Recognition of a HicB family antitoxin by a helical minibinder

An exposed strand offers backbone groups that need hydrogen-bond partners, hydrophobic side chains favor burial, and carboxylates resist losing their water. The site on this type II toxin-antitoxin system HicB family antitoxin from Mesorhizobium presented all three to a 65-residue minibinder.

Target sequence: MAGYRINVEPDDNGTLLITCPQLPIVVTFAEDEQGVRQHAVDAIETALASMIDDGEDVPRPDGQPGLVIDLPALTWLKLNLYWSLRDADITRAELARRLDWKRESVDRLFRLDHRSRLEQLEAAFSALGRTVEVDIRVAA

Starting binder: MEEEELELIKEFAKKFLRVNKKWGPEEEATEELIKEVRQALKEEGEEISQFNINRYLLKKLKRKR

Co-folded model of the target and the binder:
């Protein structure tokens, strides 16, 4: 599961209201069903980026049934790196020391709008004692 | 200009507050609140967007408990 579940319901002005139970700040809308995924991903990523920039805890998906919007793979990796760093109770400065990187290079890993290289993300996970595994599934 | 911004904030705030009333004290998109939101966003140099309005209101609701 690589995303958060959303609720979609008709609004009183002919649009579709989009909410995310685990991320209360996510309240947005789409003109029709075709726009739901794009607007939901945009809103969720904006919220996650803001929470990460502020150093806030980000709730992990709770696994409840529903309409789950998968995040882009790079976003999902960066989000998991954020959780891994906080679980380890390690600062970004300490991660930079472990990797022998400048602090700025570590900071970019946590910017959701930065196209980080996969090898850099893998090195960061390794420095936290983690290994990345990839599963490819048949689309629904 | 100002009137158009206040109407946009009113619409966005109503959606957020309706959805989130279970998370904090009941708030209404009153003229006072809408002007407060507009002023706060202007002071921070933030655009009037659904996200920025939601963020401001969410912080306000959490502070009221």
């Amino acid at each position: 599961m690589a995303g958060y579940r959303i609720n979609v319901e008709p609004d009183d002005n002919g649009t579709l209201l989009i909410t995310c139970p685990q991320l209360p700040i996510v309240v947005t809308f789409a003109e029709d069903e075709q726009g739901v995924r794009q607007h939901a991903v945009d809103a969720i990523e904006t919220a996650l980026a803001s929470m990460i920039d502020d150093g806030e805890d980000v709730p992990r998906p709770d696994g409840q049934p529903g309409l789950v919007i998968d995040l882009p793979a790079l976003t999902w990796l960066k989000l998991n790196l954020y959780w891994s760093l906080r679980d380890a109770d390690i600062t970004r400065a300490e991660l930079a020391r472990r990797l022998d990187w400048k602090r700025e290079s570590v900071d970019r890993l946590f910017r959701l709008d930065h196209r980080s290289r996969l090898e850099q993300l893998e090195a960061a996970f390794s420095a936290l004692g983690r290994t990345v595994e990839v599963d490819i599934r048949v689309a629904a | 200009m100002e009137e158009e911004e206040l109407e946009l904030i009113k619409e966005f705030a109503k959606k957020f507050l309706r959805v989130n009333k279970k998370w904090g004290p009941e708030e209404e998109a009153t003229e006072e609140l809408i002007k407060e939101v507009r002023q706060a966003l202007k002071e921070e140099g933030e655009e009037i967007s659904q996200f920025n309005i939601n963020r401001y209101l969410l912080k306000k609701l959490k502070r009221k408990r």

All structures and changes in binding described here were computational predictions, not experimental observations. Each variant was made from the running best and compared with it. Residues belong to the binder unless identified as the target's.

1. The substitution p.Phe51Met replaced a ring in helix 3 that lay against target Ile25, Thr46, Ala47 and Ser50. Predicted binding was weaker, and the variant could not be placed reliably on the target. In the starting arrangement, a flexible thioether probably covered this patch less well than a flat ring.

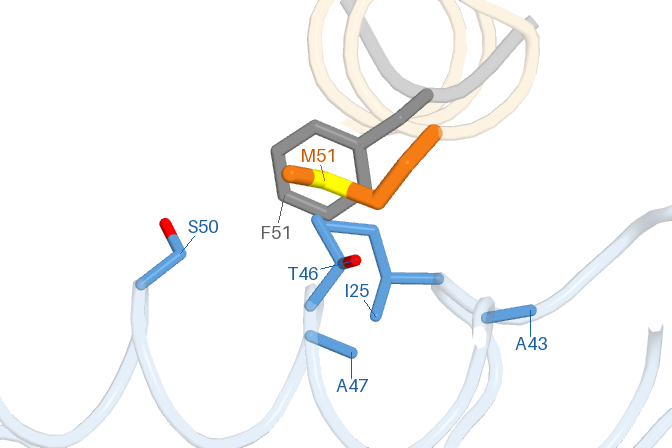
Position 51 is shown for p.Phe51Met, with the old side chain gray, the new one orange, and target Ile25, Thr46, Ala47 and Ser50 blue. In every panel, a dashed line is a polar contact in that particular model; the discussion ignores those that don't recur across predictions.

2. In p.Lys15His + p.Gln50Trp + p.Phe51Leu, the same ring changed along with Lys15 of helix 1, which paired with target Asp11 and rested on target Phe29, and Gln50 of helix 3, which grazed target Val27 and Phe29. The variant came out behind in the prediction. Its binding geometry was uncertain, and no single substitution could be blamed.

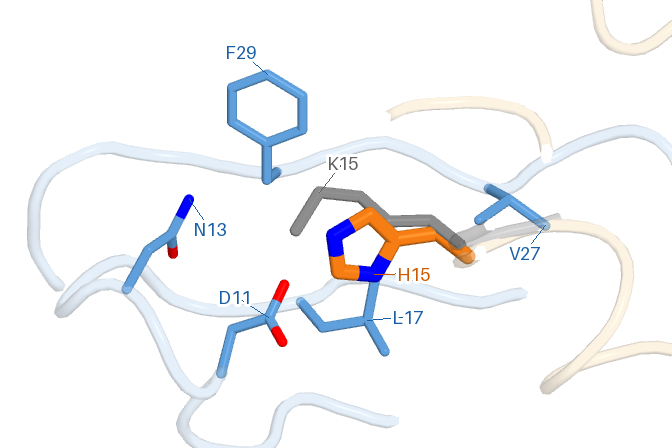
The p.Lys15His substitution is overlaid on the earlier pose near target Asp11 and Phe29.

3. The combination p.Glu11Thr + p.Asn54Met + p.Leu58Phe altered Glu11 of helix 1, which had no steady partner, and two helix 3 residues touching target Ile25. Asn54 also hydrogen-bonded to the backbone of target Ile25 and Val27. Predicted affinity was lower, and no dependable complex emerged. Methionine's lack of a side-chain amide may have contributed.

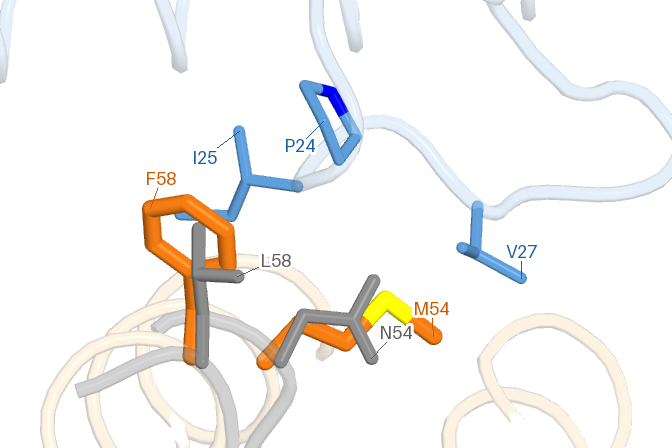
Both p.Asn54Met and p.Leu58Phe appear beside target Pro24, Ile25 and Val27.

4. With p.Phe51Tyr, a hydroxyl was added to the ring covering target Ile25, Thr46, Ala47 and Ser50. Predicted affinity was essentially unchanged, and the starting design remained the running best. Tyrosine kept those contacts and hydrogen-bonded to target Ser50, while Glu11 reached target Asn13 and Phe29 but neared the like-charged target Asp11. The new bonds may only have repaid the costs of desolvation and repulsion.

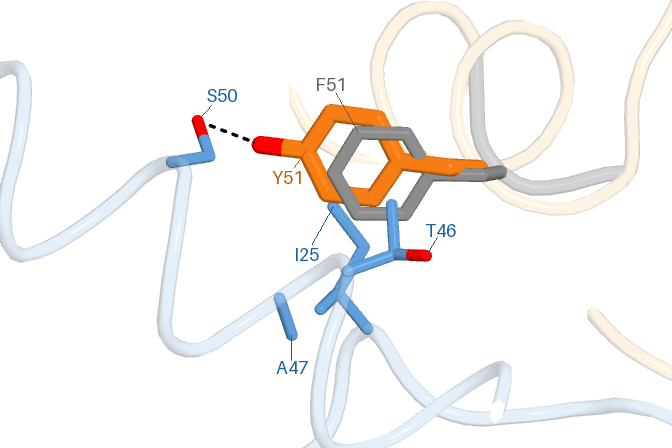
Target Ile25, Thr46, Ala47 and Ser50 are drawn around p.Phe51Tyr.

5. The substitution p.Asn54Gln added a methylene to the side chain that bonded to the backbone of target Ile25 and Val27. It was expected to reduce affinity, and the binder's placement became uncertain. Because the amide was preserved, its reach and orientation were probably what mattered.

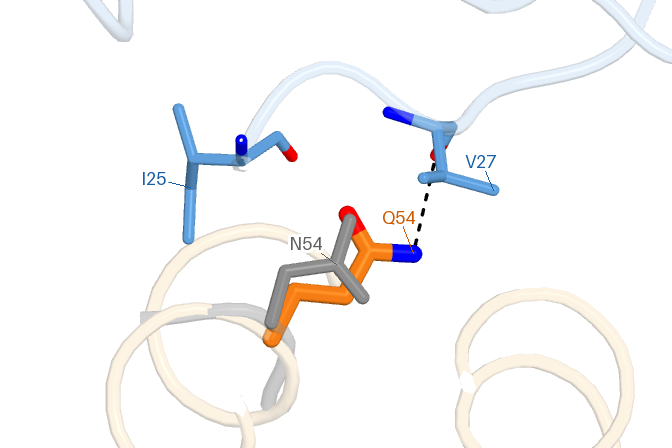
The p.Asn54Gln substitution is shown with target Ile25 and Val27.

6. In p.Lys15Glu + p.Asn54Phe + p.Arg55Lys, the partner of target Asp11 and the backbone-binding amide changed together with Arg55, which leaned from helix 3 onto target Ile25. Predicted binding was weaker, with no well-defined complex. Charge repulsion and lost hydrogen bonds were plausible but inseparable causes.

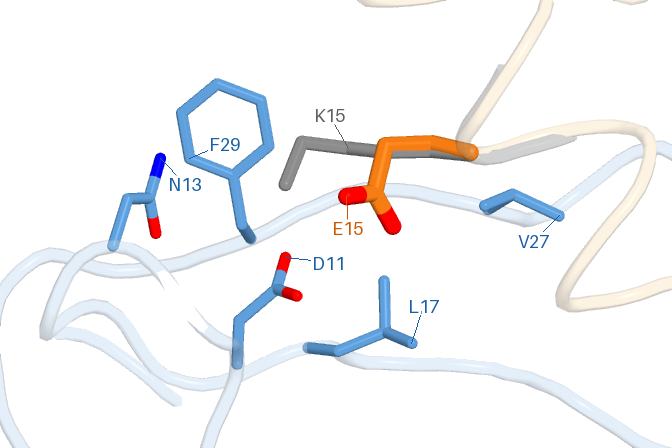
An overlay on the earlier pose shows p.Lys15Glu with target Asp11, Asn13 and Phe29.

7. On its own, p.Lys15Leu put a hydrocarbon in place of the lysine that met target Asp11 and Phe29. This variant came out behind in the prediction and lacked a trustworthy orientation. Hydrophobic character alone was apparently insufficient where lysine offered both a nonpolar stem and a charged tip.

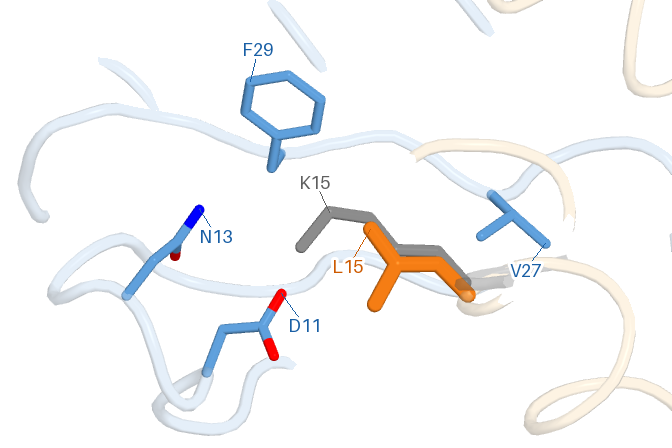
Target Asp11 and Phe29 accompany p.Lys15Leu, overlaid on the earlier pose.

8. The substitution p.Arg55Gln shortened and neutralized a side chain lying against target Ile25. Predicted affinity was lower, and the mode of binding was unresolved. The contact did little to explain this, although arginine's length and charged head may have suited the acidic target.

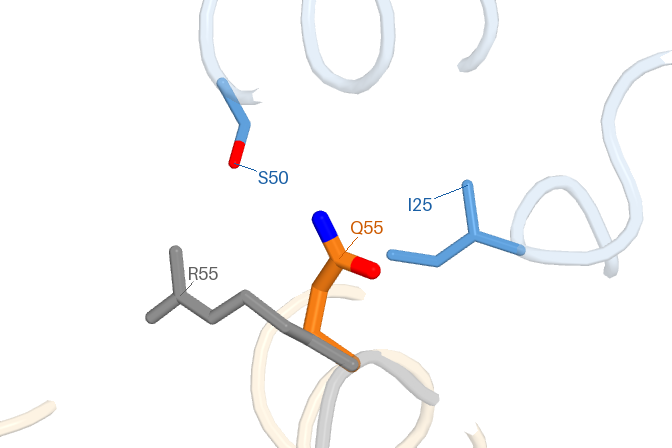
Laid onto the earlier pose, p.Arg55Gln appears with target Ile25 and Ser50.

9. In helix 1, p.Asn20Met replaced an amide that only brushed target Pro24 and Val27. The variant came out ahead in the prediction and became the running best. Met20 itself merely grazed target Pro24. Glu11 gained a hydrogen bond to target Asn13 and contact with target Phe29 while approaching target Asp11, and Val19 and Arg55 lost their packing against target Thr19 and Ile25, respectively. A nonpolar residue may have suited these surroundings, but the contacts gave no clear explanation.

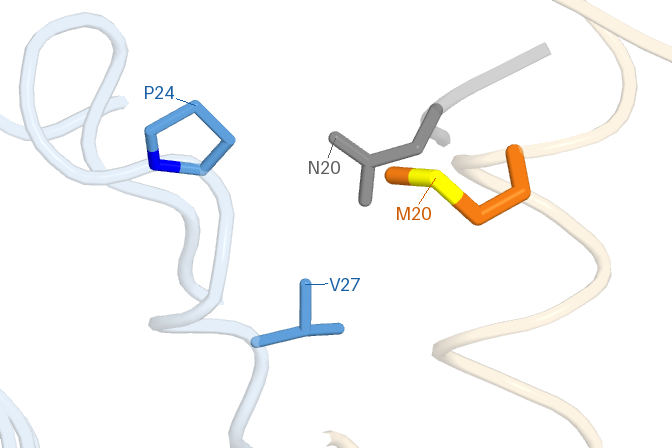
The p.Asn20Met substitution is drawn beside target Pro24 and Val27.

10. With Met20 carried forward, p.Gly24Leu added a side chain at a loop position that made no lasting contact with the target. Predicted binding was far weaker, and no reliable arrangement was found. The loop may have needed a backbone conformation readily available only to glycine.

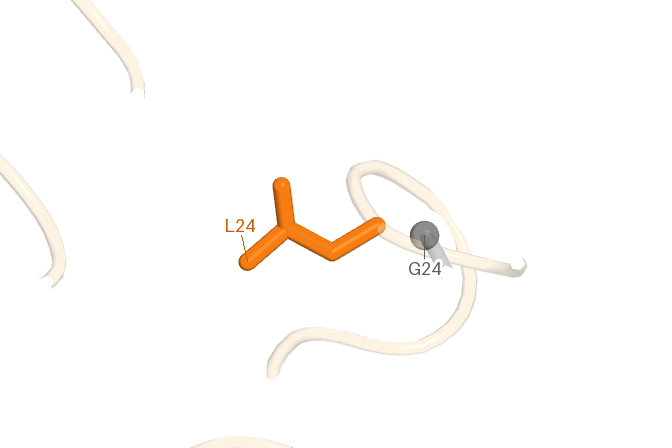
The p.Gly24Leu substitution is shown with no target residue near enough to draw.

11. The substitution p.Phe16Leu removed a helix 1 ring that rested on target Val27. It was expected to reduce affinity. Leucine kept that contact, and new hydrogen bonds ran from Arg18 to the backbone of target Pro10 and from Gln50 to that of target Ile25 and Val27. However, Gln50 lost its packing against target Ala43, as did Asn54 against target Ile25. The larger ring perhaps supported a fit that extra hydrogen bonds could not replace.

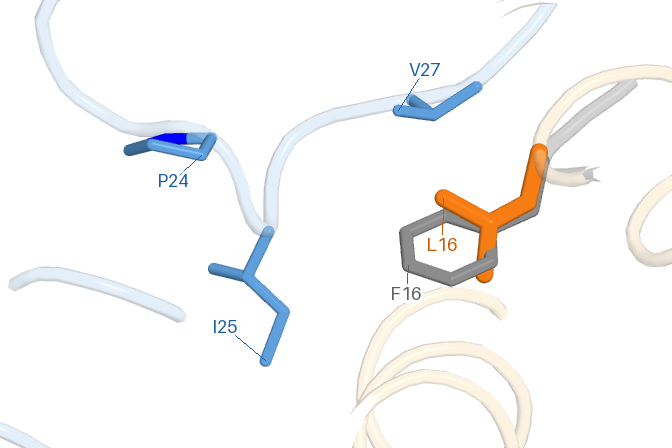
Target Pro24, Ile25 and Val27 are shown around p.Phe16Leu.

12. In p.Arg55Ile, a branched hydrocarbon replaced an arginine that now only skimmed target Ile25 and Ser50. Predicted affinity was much lower, with no credible placement. Such slight contacts did not explain the loss; arginine's charge or its greater tendency to form a helix may have mattered.

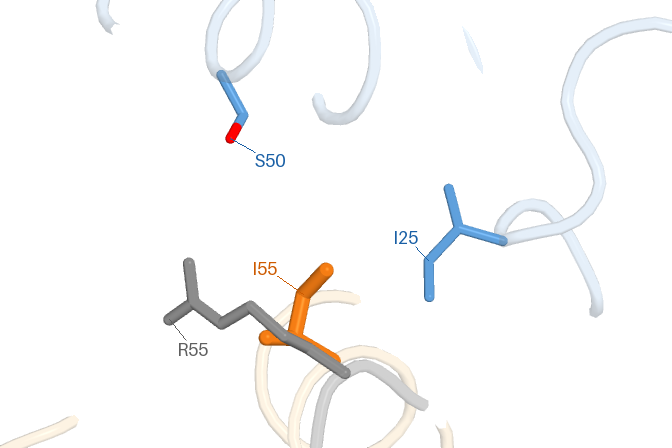
An overlay on the earlier pose shows p.Arg55Ile with target Ile25 and Ser50.

13. The substitution p.Glu11Asn changed the glutamate that hydrogen-bonded to target Asn13, lay on target Phe29 and sat near the like charge of target Asp11. The variant came out far behind in the prediction, its geometry unsettled. Glutamate's reach and helical preference probably outweighed any relief from repulsion.

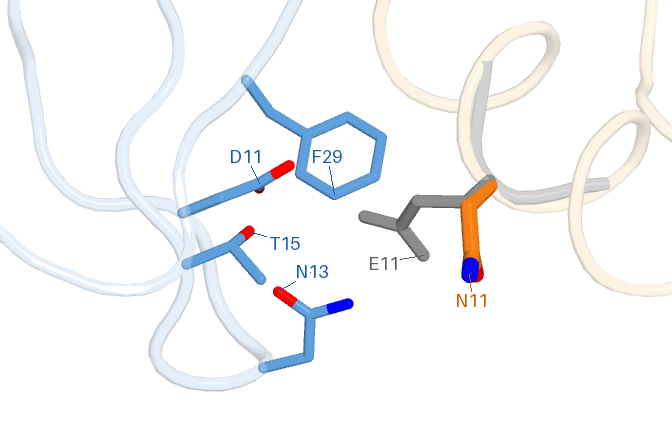
Laid onto the earlier pose, p.Glu11Asn appears with target Asp11, Asn13 and Phe29.

14. The combination p.Glu11Met + p.Phe16Gln + p.Arg18Tyr changed that glutamate, the ring on target Val27, and a helix 1 arginine salt-bridged to target Glu9 and Asp11. Predicted binding was much weaker, and new contacts could not be assigned. Losses of hydrophobic and ionic complementarity may have compounded each other.

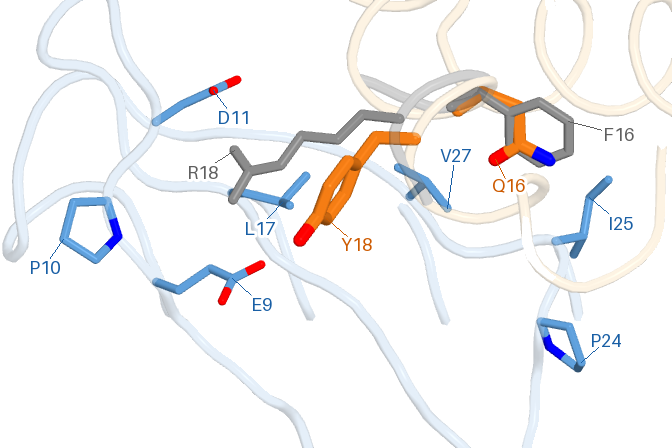
Both p.Arg18Tyr and p.Phe16Gln are overlaid on the earlier pose near target Glu9, Asp11 and Val27.

15. With p.Gln50His, an imidazole replaced an amide then lying against target Thr28 and Ala43. The change was expected to enhance affinity and joined the running best. The binder shifted, with His50 meeting target Phe29 and His39 and hydrogen-bonding to target Glu31. Leu8, Val19 and Met20 gained contact with target Phe29, Thr19 and Ile25, respectively. Phe51 left target Ile25 and Thr46, and Lys15 lost packing against target Asp11 but kept the salt bridge. A compact polar ring probably suited a patch that was both aromatic and acidic.

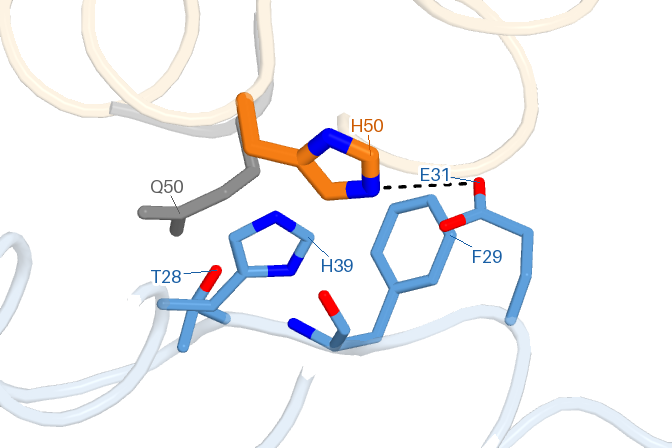
Target Thr28, Phe29, Glu31 and His39 surround p.Gln50His, with the old binder laid onto the new pose.

16. In p.Leu8Met + p.Lys15Tyr + p.Phe16Leu, all in helix 1, Leu8 had touched target Phe29, Phe16 had touched target Val27, and Lys15 had engaged target Asp11, Thr15, Leu17 and Phe29. Predicted affinity was far lower, and the complex was poorly defined. The result agreed with the earlier single substitutions at positions 15 and 16, but left the role of position 8 unknown.

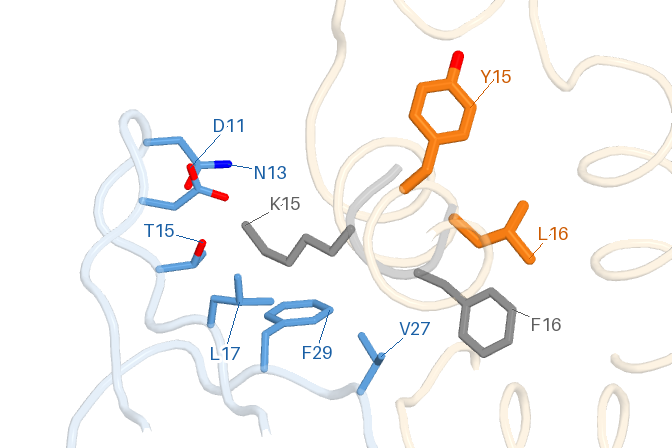
An overlay on the earlier pose shows p.Lys15Tyr and p.Phe16Leu with target Asp11, Thr15, Val27 and Phe29.

17. The combination p.Arg38Tyr + p.Phe51Lys + p.Lys64Phe altered Arg38 in helix 2 and Lys64 in helix 3, neither steadily touching the target, and Phe51, now against target Asp42. Predicted binding was stronger, and all three entered the running best. Lys51 lay against target Asp42 without an evident salt bridge, and neither new ring found a partner. Lys15 gained packing against target Thr15, Leu8 left target Phe29, and Glu11 drew away from target Asp11. Lysine plausibly suited its acidic neighbor, but its contribution was not isolated.

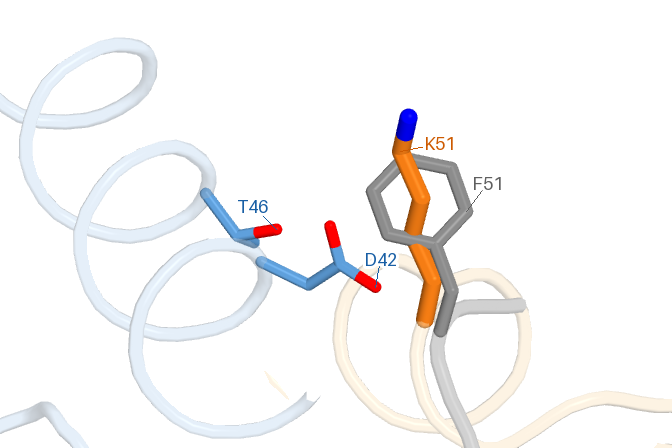
The p.Phe51Lys substitution is shown with target Asp42 and Thr46.

18. The substitution p.Lys59Glu reversed a charge in helix 3 that had no steady target partner. Predicted affinity was about the same, so the running best stood. Glu59 also found no partner, while Arg55 left target Thr46 and Lys62 lost its salt bridge to target Glu56. Those two contacts appeared dispensable in this setting.

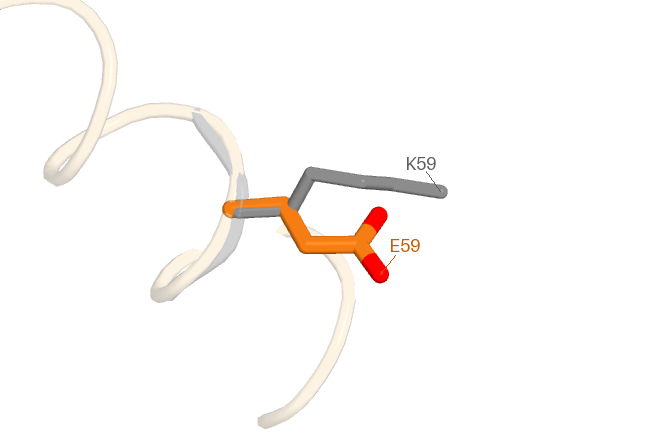
The p.Lys59Glu substitution appears with no target residue close enough to include.

19. In p.Met20Asn + p.His50Gln + p.Lys62Arg, two reversions accompanied a change in helix 3. Met20 had covered target Ile25 and Val27, His50 had engaged target Phe29, Glu31 and His39, and Lys62 had bonded to target Ser50, Asp54 and Glu56. The variant came out behind in the prediction. Asn20 made only glancing contacts, Gln50 traded the hydrogen bond to target Glu31 for one to target Thr28, and Arg62 kept lysine's partners. Given variants 9 and 15, the reversions were the likelier cause.

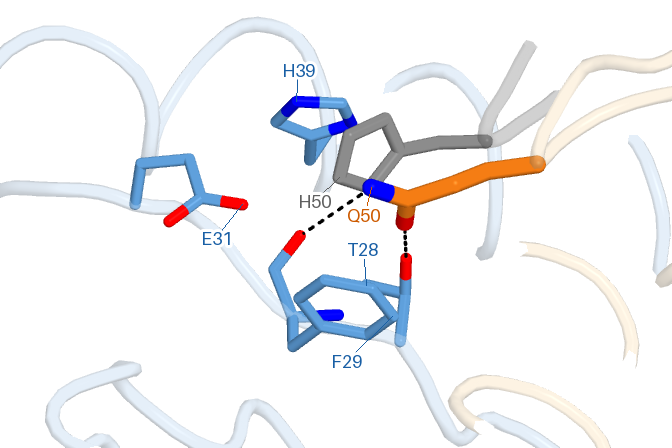
Target Thr28, Phe29, Glu31 and His39 are drawn around p.His50Gln.

The overall best was variant 17, which carried p.Asn20Met + p.Arg38Tyr + p.Gln50His + p.Phe51Lys + p.Lys64Phe. Its predicted binding was far stronger than that of the starting design, and its interface was modelled with confidence.

Final binder: MEEEELELIKEFAKKFLRVMKKWGPEEEATEELIKEVYQALKEEGEEISHKNINRYLLKKLKRFR

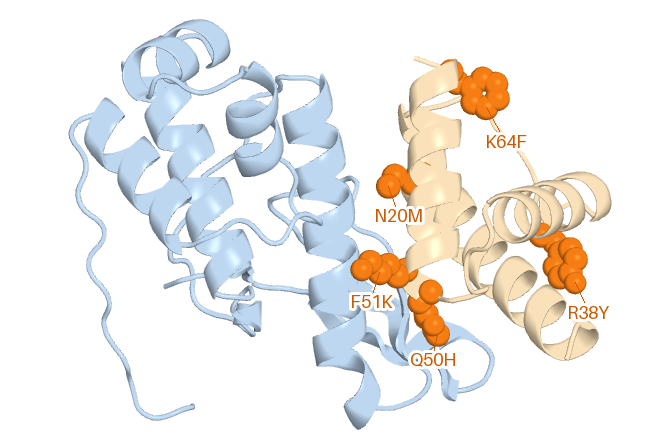
The final complex is shown with the target pale blue, the binder pale orange, and side chains that differ from the start as orange spheres.

The predictions favored a hydrophobic center flanked by positive charge. Phe12, Val19, Met20 and Leu58 together covered target Leu17, Ile25, Val27 and Phe29. Lys15 and Arg18 paired with the acidic patch around target Asp11, and Lys62 with target Asp54 and Glu56. Polar groups seemed to need the proper reach: glutamate at 11 for target Asn13, histidine at 50 for target Glu31 and the backbone of target Phe29, and a short amide at 54 for the backbone of target Val27. Position 51 depended on the pose, favoring an aromatic ring at first and accepting lysine once it faced target Asp42. The predictions argued against removing the charge of Lys15, shrinking Phe16, lengthening Asn54, or replacing Gly24 or Arg55 simply because they made little contact.